The binder covers a largely helical surface of 2'-deoxynucleoside 5'-phosphate N-hydrolase 1, where hydrophobic side chains and exposed glycines are bordered by charged residues and loops. All structures and binding outcomes here come from computation, not experiment.

The target's sequence: MKAYITCPISHTRERLNLLPEIKKIVEARGIEAFVFKEGGTPEEIFQRDYRELKTSDLLIAEVSERSHGVGIEIGLSYALGLKRILLIERGQYVSKLAEGIPDTILIEYKDSQELKELLDNALK

The starting design, a 91-residue minibinder: NEEEAEEILERILEEFKRMRKELAENGFSEEDYEDMEELFLFMAVNEIVKLVYKENPGKDSDETDKQLYKNFSKFILLFEREMEEFEREQQ

Predicted complex (target, then binder):
């Protein structure tokens, strides 16, 4: 089983700081993990995303902030038949796509400790 | 084919422009604009994948990947231009 892990790029980069912790939880369950990386031309980014998503079974995405890149990753995940876990910080706007997309677990968390616990439970 | 793919992309973008104008004229919230953008992006991605796989029923080949890259690259470029134009119009 392989998971593709991503987040929006933000001003504070605080969402990026979650990715190593999410990776640890995923790998502790024996799941192969790919973590989104910045850089490249739009074409190079798409080629990497498509290749990695196509070989994955699960998308894990932080969605507390809107991002066209994460939106493309969600769209590709649906078109390619992946399951999804979406992580949103309590108090943030839950998009209509995040609420409505099938085969998706939406996890609302108050802090990083709760995120880790809820995600670990969802991966069982 | 390429002609059919371009026609579909143009239609999706024209529909996106029309709905965005309707939202602007009716005073909808920033969250409504962002929801509409997400849904269009989702729809566009799915239509492009469907079209490419319909034209290449032999599955995941190098040719299928090349067509996907080409269509997505073109769509991303056009979509980003429309988003930049919209932001300027809202200032």
């Amino acid at each position: 089983m392989k998971a593709y892990i991503t987040c929006p790029i933000s001003h504070t980069r605080e969402r990026l700081n979650l990715l190593p912790e999410i990776k640890k939880i995923v790998e502790a369950r024996g799941i192969e993990a790919f973590v989104f990386k910045e850089g490249g031309t739009p074409e190079e980014i798409f080629q990497r995303d498509y290749r990695e998503l196509k070989t994955s079974d699960l998308l894990i995405a932080e969605v507390s902030e809107r991002s066209h890149g994460v939106g493309i990753e969600i769209g590709l995940s649906y078109a390619l038949g992946l399951k999804r876990i979406l992580l949103i910080e309590r108090g943030q706007y839950v998009s209509k796509l995040a609420e409505g997309i099938p085969d998706t677990i939406l996890i609302e968390y108050k802090d990083s400790q709760e995120l880790k616990e809820l995600l670990d439970n969802a991966l069982k | 084919n390429e002609e059919e793919a371009e026609e579909i992309l143009e239609r999706i973008l024209e529909e996106f422009k029309r709905m965005r104008k309707e939202l602007a004229e009716n005073g909808f919230s920033e969250e409504d604009y962002e929801d509409m953008e997400e849904l269009f992006l989702f729809m566009a991605v799915n239509e492009i994948v469907k079209l490419v796989y319909k034209e290449n029923p032999g599955k995941d080949s190098d040719e299928t990947d090349k067509q996907l890259y080409k269509n997505f690259s073109k769509f991303i470029l056009l979509f980003e231009r429309e988003m930049e134009e919209f932001e300027r119009e809202q200032q």

The binder's second and third helices face the target. Substitutions are always in the binder, and each variant is built on, and compared with, the best design so far.

Binder L41 rests against target H68, G71 and I72, Y53 hydrogen-bonds to target Y50, and K50 has no stable partner. How do L41A, K50R and Y53R affect predicted recognition of the target?

Prediction: Recognition suffers, and the starting design stays. No reliable bound arrangement emerges. Shortening L41 may leave a hydrophobic gap, though the three effects cannot be separated.

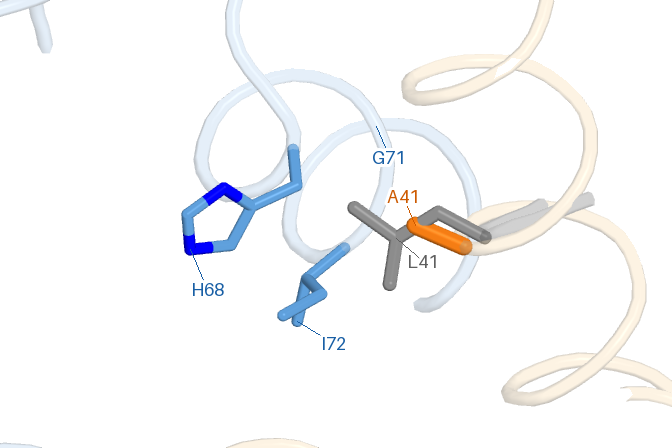
L41A beside target H68, G71 and I72, with the old side chain gray, the new one orange and target residues blue. Here and below, any dashes link polar atoms that lie close in one sampled model; the description keeps to bonds found in a majority of the models.

Binder E37, in the second helix, grazes target H68, while L68, in the third, lies against target Y50. How does the E37I, L68V variant compare in predicted affinity?

Prediction: It far outperforms the start, and both substitutions are carried forward. I37 packs against target H68, and V68 reaches F46 as well as Y50. Better nonpolar packing at two sites plausibly outweighs the loss of binder E34's bonds to target R66.

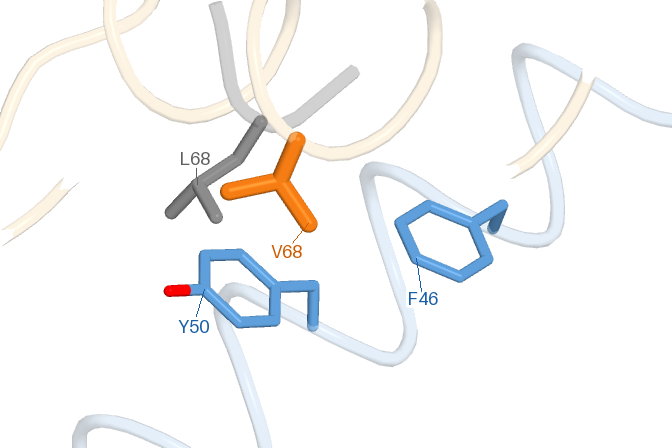
L68V with target F46 and Y50.

Binder E34 contacts target R66 and H68, D62 pairs with target R51, and D65 with R51 and K54. In which direction do E34R, D62E and D65A push predicted binding?

Prediction: Sharply downward, with no dependable complex. Placing arginine beside target R66 and removing an acid from the R51/K54 patch probably both spoil the charge match.

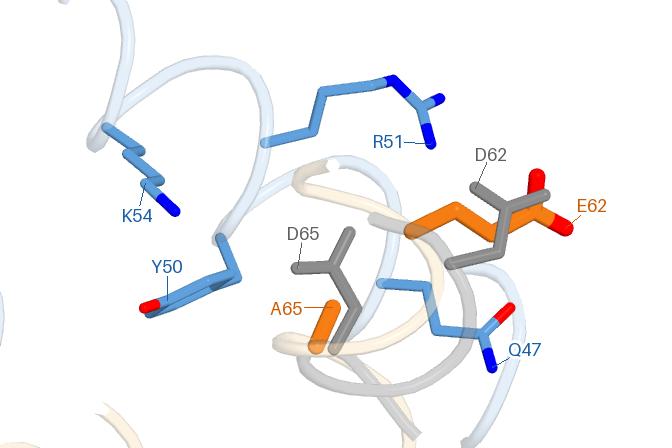
D65A and D62E near target Y50, R51 and K54.

Binder D35 bonds to target R66, Y93 and the backbone of K96. F42 lies on target G75, Y78 and L97, and V68 on F46 and Y50. Would one expect D35S, F42K and V68A to weaken binding?

Prediction: Yes, much weaker binding is expected, and the binder's placement becomes uncertain. Serine cannot form the salt bridge, lysine brings charge into a hydrophobic patch, and alanine offers less packing; any could contribute.

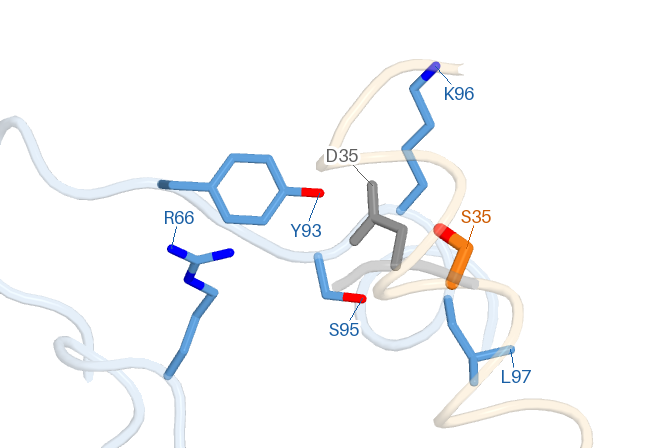
D35S among target R66, Y93 and K96.

Binder D32 only brushes target K96, F42 occupies the Y78/L97 patch, and F72 touches target F46 and I72. Is predicted binding preserved, improved or reduced by D32G, F42D and F72I?

Prediction: Greatly reduced, without a credible complex. Burying aspartate would be costly, and glycine may also loosen the second helix.

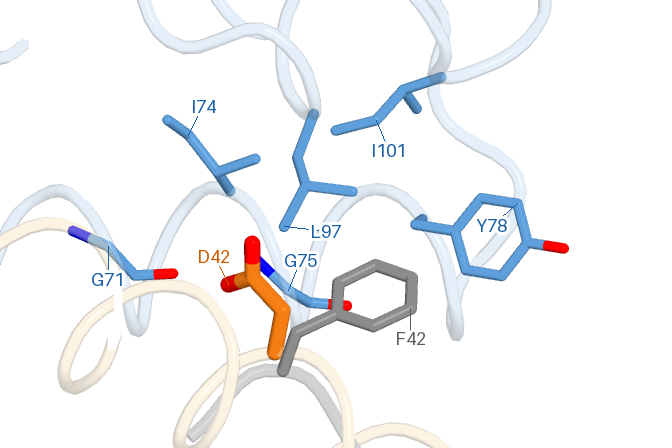
F42D facing target G75, Y78 and L97.

Binder E31 and D35 both engage target R66 and Y93, while Y69 touches target F46 and bonds to the backbone of E43. What do E31F, D35N and Y69H do to predicted affinity?

Prediction: They lower it steeply and leave the binding geometry unresolved. Neutralising two acidic partners of target R66 is a likely cause.

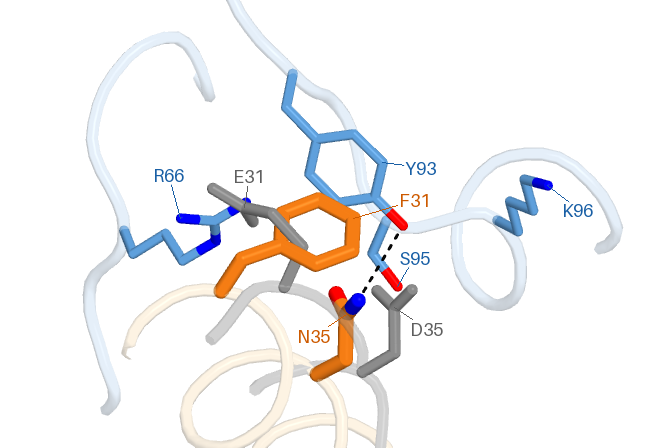
D35N and E31F near target R66, Y93 and K96.

Binder D35 and D62 form salt bridges with target R66 and R51, respectively, and F42 meets target G75, Y78 and L97. What effect do D35G, F42W and D62K have on modelled recognition?

Prediction: Recognition suffers badly, and no trustworthy arrangement appears. Neither salt bridge can survive, and tryptophan may be too bulky for a site so close to the target's backbone.

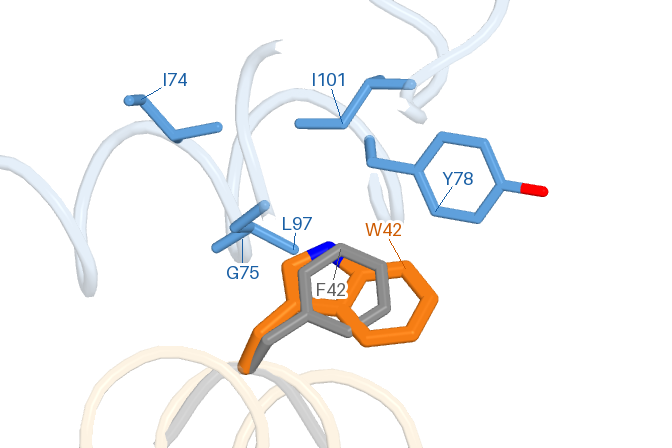
F42W beside target G75, Y78 and L97.

Binder E34 hydrogen-bonds to target H68, L41 packs on H68 and I72, and D65 pairs with target R51 and K54. How does predicted affinity compare after E34Q, L41H and D65Y?

Prediction: It falls far short of the best design so far. H41 keeps leucine's neighbours but is more polar, and Y65 touches target Y50 without either salt bridge. Both Q34 and I37 lack their former contact with target H68. Lost charge pairing and poorer nonpolar packing may combine.

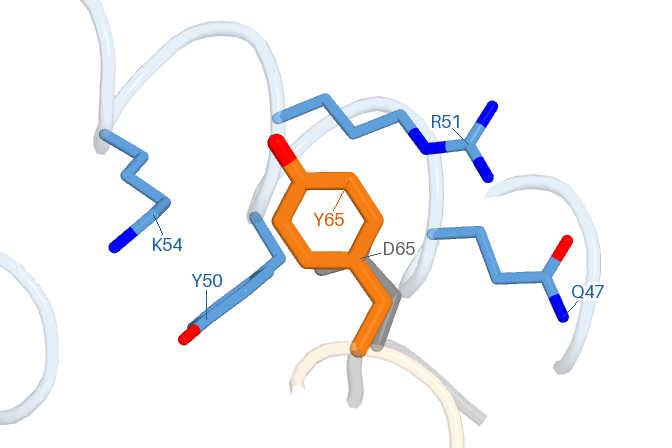
D65Y with target Y50, R51 and K54.

Binder D35 ties into the target's R66 and Y93 loops, N46 touches target Y78 and A79, and D65 serves the R51/K54 patch. Which way do D35E, N46A and D65Y move predicted binding?

Prediction: Far downward, with no convincing complex. Glutamate keeps the charge but may overreach aspartate's partners, although the accompanying substitutions could also explain the drop.

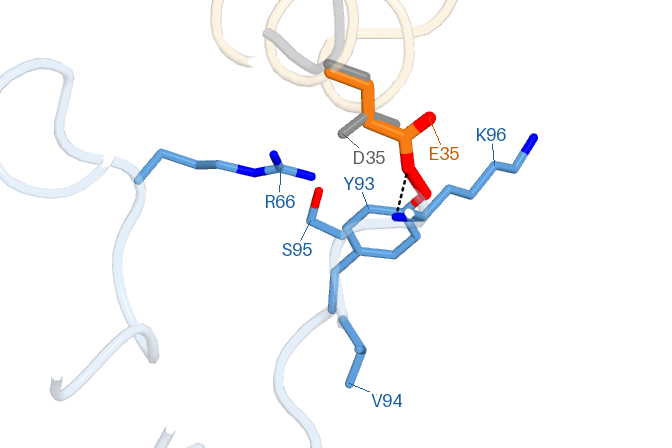
D35E near target R66, Y93 and K96.

Binder K50 and E87, in the second and third helices, make no lasting target contact. Would one anticipate weaker binding with K50R and E87R?

Prediction: No, comparable binding is anticipated, and neither is adopted. Neither arginine finds a steady partner, which probably explains the indifference.

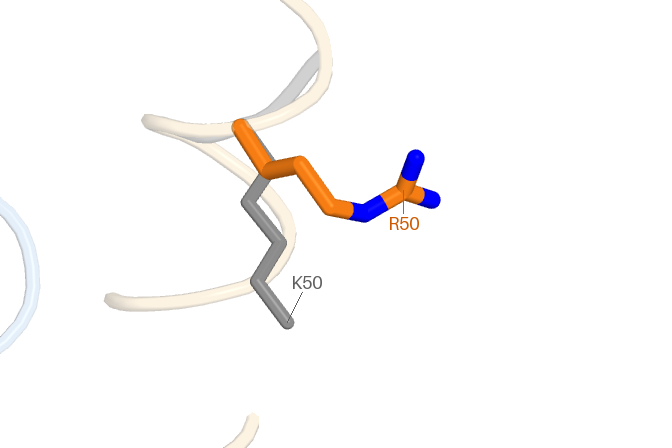
K50R, with no target residue near enough to draw.

Binder Y69 packs on target E43 and F46 and hydrogen-bonds to E43's backbone, while E87 has no partner. Do Y69F and E87R preserve, improve or reduce predicted binding?

Prediction: They reduce it. F69 adds contacts with target P42 and Q47 but lacks the bonding hydroxyl, and binder E31 loses its salt bridge to R66. R87 stays unengaged, so the added packing perhaps fails to repay the polar losses here.

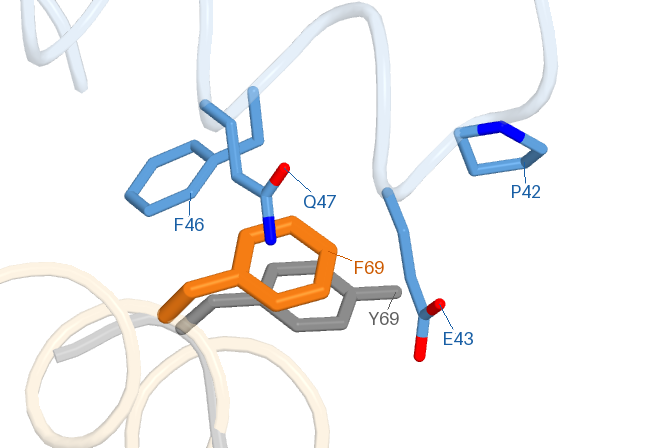
Y69F among target P42, E43, F46 and Q47.

Binder L13 sits in the first helix, off the interface. V45 rests on target G75 and L76, and Y69 on E43 and F46. What do L13I, V45A and Y69F do to predicted affinity?

Prediction: They raise it, and all three are carried forward. A45 gains target F46, F69 now lies along F46, Q47, Y50 and R51, and I13 remains out of contact. The smaller alanine may let the helices settle closer. Since Y69F also appears in a weaker variant, its value seems to depend on its company.

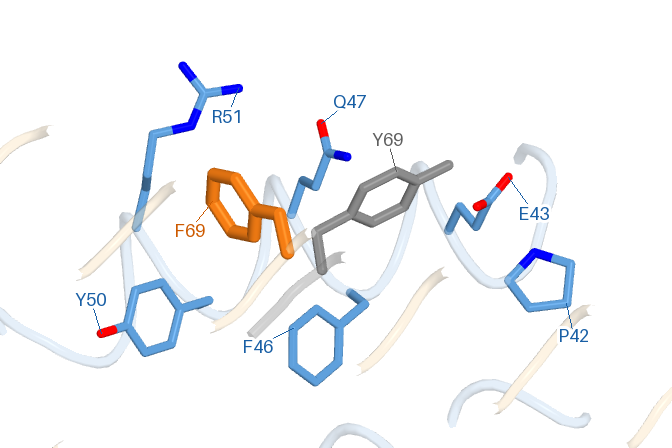
Y69F alongside target F46, Q47, Y50 and R51.

Binder D32, in the second helix, and S61, in the following loop, have no steady target partners. How do D32E and S61E affect predicted recognition?

Prediction: Recognition suffers greatly, although E61 gains a salt bridge with target K54. E32 stays unengaged, while binder E34, D35 and Y53 lose contacts with target R66, K96 and L80, respectively. The new pairing may come at the price of a shifted fit.

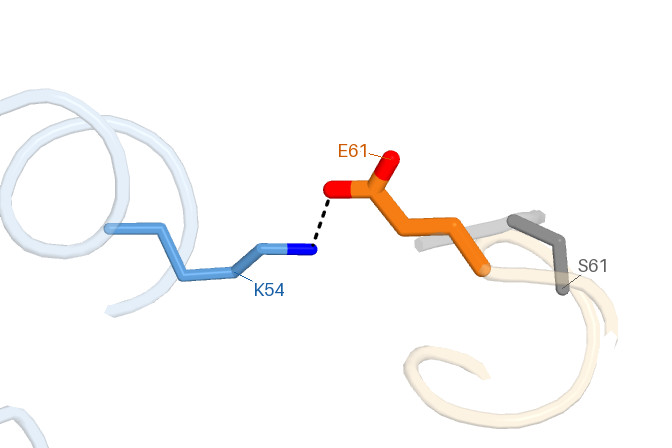
S61E next to target K54.

Binder N46 touches target G75, and E80 skims target P42. Where does the N46A, E80Y variant stand in predicted affinity?

Prediction: It falls short of the best design so far. A46 still touches G75, and Y80 finds no stable partner. Binder E31 and D35 lose packing against target Y93, but the local contacts do not explain why.

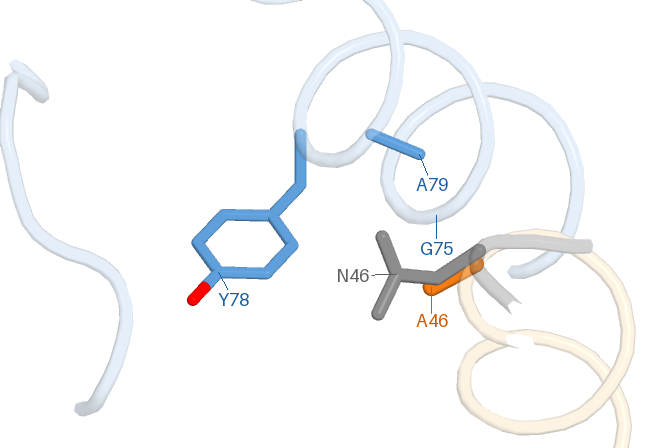
N46A near target G75, Y78 and A79.

Binder N46 and Y53, both in the second helix, rest on target G75 and L80, respectively. In which direction do N46A and Y53R push predicted binding?

Prediction: Downward. Both contacts persist, but hydrogen bonds from binder E34 and D35 to target R66 and K96 disappear. Arginine may suit the nonpolar L80 less well than an aromatic ring does, though N46A could share the blame.

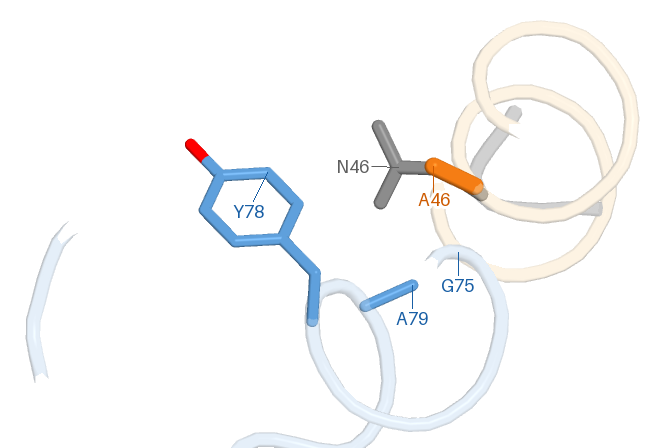
N46A with target G75, Y78 and A79.

Binder E3 is off the interface, V49 fits against target Y50, A79 and L80, and Y53 covers L80. Would one expect weaker binding with E3A, V49L and Y53R?

Prediction: Yes, far weaker binding is expected. L49 keeps the same partners, R53 only grazes A79 and L80, and binder L41 and F42 lose contact with target G71. The longer leucine may prop the helix away.

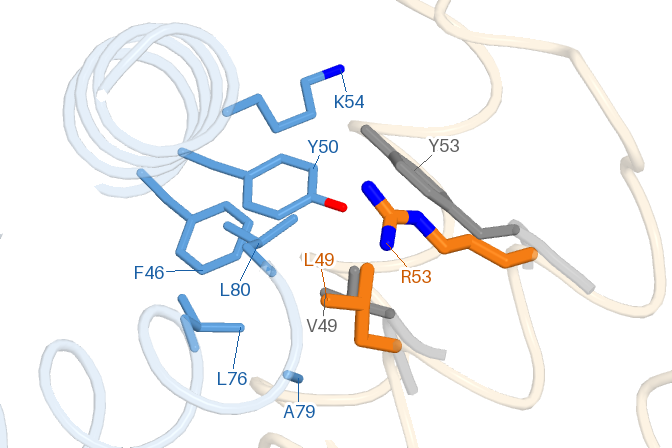
V49L and Y53R near target Y50, A79 and L80.

Binder V52 and S61 have no stable partners, and E80 brushes target P42. Is predicted binding preserved, improved or reduced following V52I, S61E and E80Y?

Prediction: Strongly reduced. E61 again pairs with target K54, Y80 hydrogen-bonds to target H68, and I52 stays unengaged. Binder A45 loses target F46 and Y53 loses L80, suggesting that new peripheral bonds do not compensate for disturbed packing.

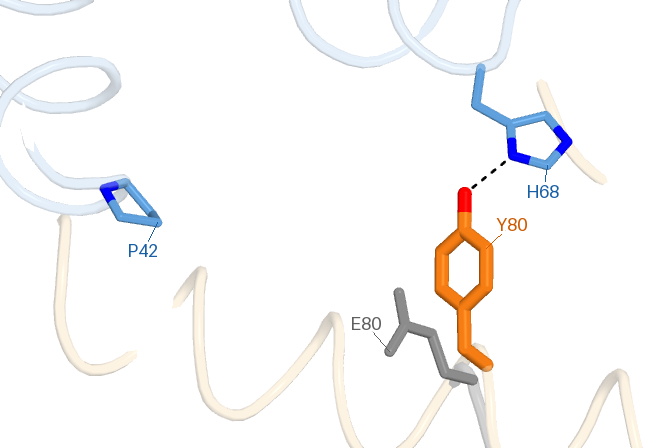
E80Y with target P42 and H68.

Binder Y53 packs on target L80, while Q67 and L78, in the third helix, make no steady target contact. What do Y53R, Q67K and L78Q do to predicted affinity?

Prediction: They lower it. R53 makes only glancing contact with A79 and L80, the other two remain unengaged, and binder A45 loses target F46. Every variant with Y53R fares worse, which suggests the ring matters, although it is never replaced alone.

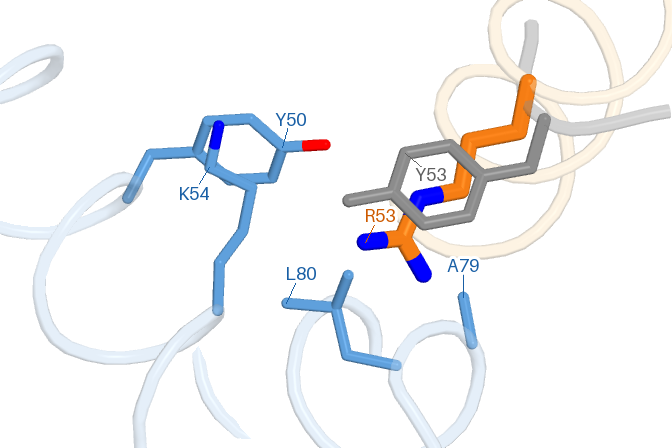
Y53R beside target A79 and L80.

The best design overall carries L13I, E37I, V45A, L68V and Y69F. It is predicted to bind far better than the start, with a confidently modelled interface.

Its sequence: NEEEAEEILERIIEEFKRMRKELAENGFSEEDYEDMIELFLFMAANEIVKLVYKENPGKDSDETDKQVFKNFSKFILLFEREMEEFEREQQ

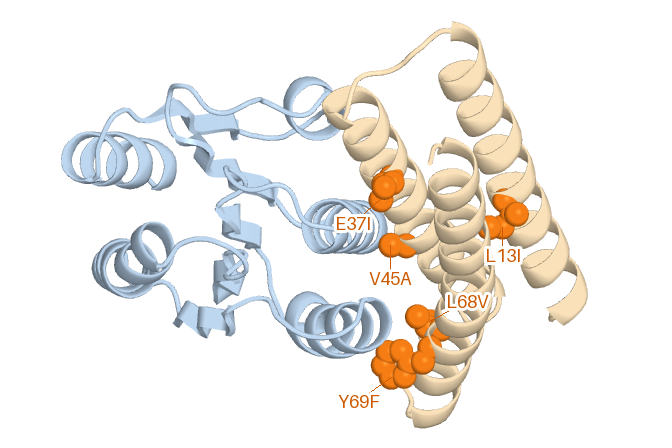
The final complex, with the target pale blue, the binder pale orange and side chains that differ from the start as orange spheres.

Because substitutions come in groups, lessons about single positions are inferences. The predictions favor a nonpolar centre on the binder: I37 and L41 against target H68, F42 on the G75/Y78/L97 patch, and compact A45 and V49 against the helix running from G75 to L80, with aromatic Y53 at its end. On the third helix, they favor V68, F69 and F72 around target F46.

At the edges, they favor acids: binder D35 and E38 for target R66, and D60 and D65 for target K54. They disfavor replacing D35 or D65, putting charge or extra bulk at 42, shrinking or making polar the side chain at 41, and adding peripheral bonds at the expense of the central fit.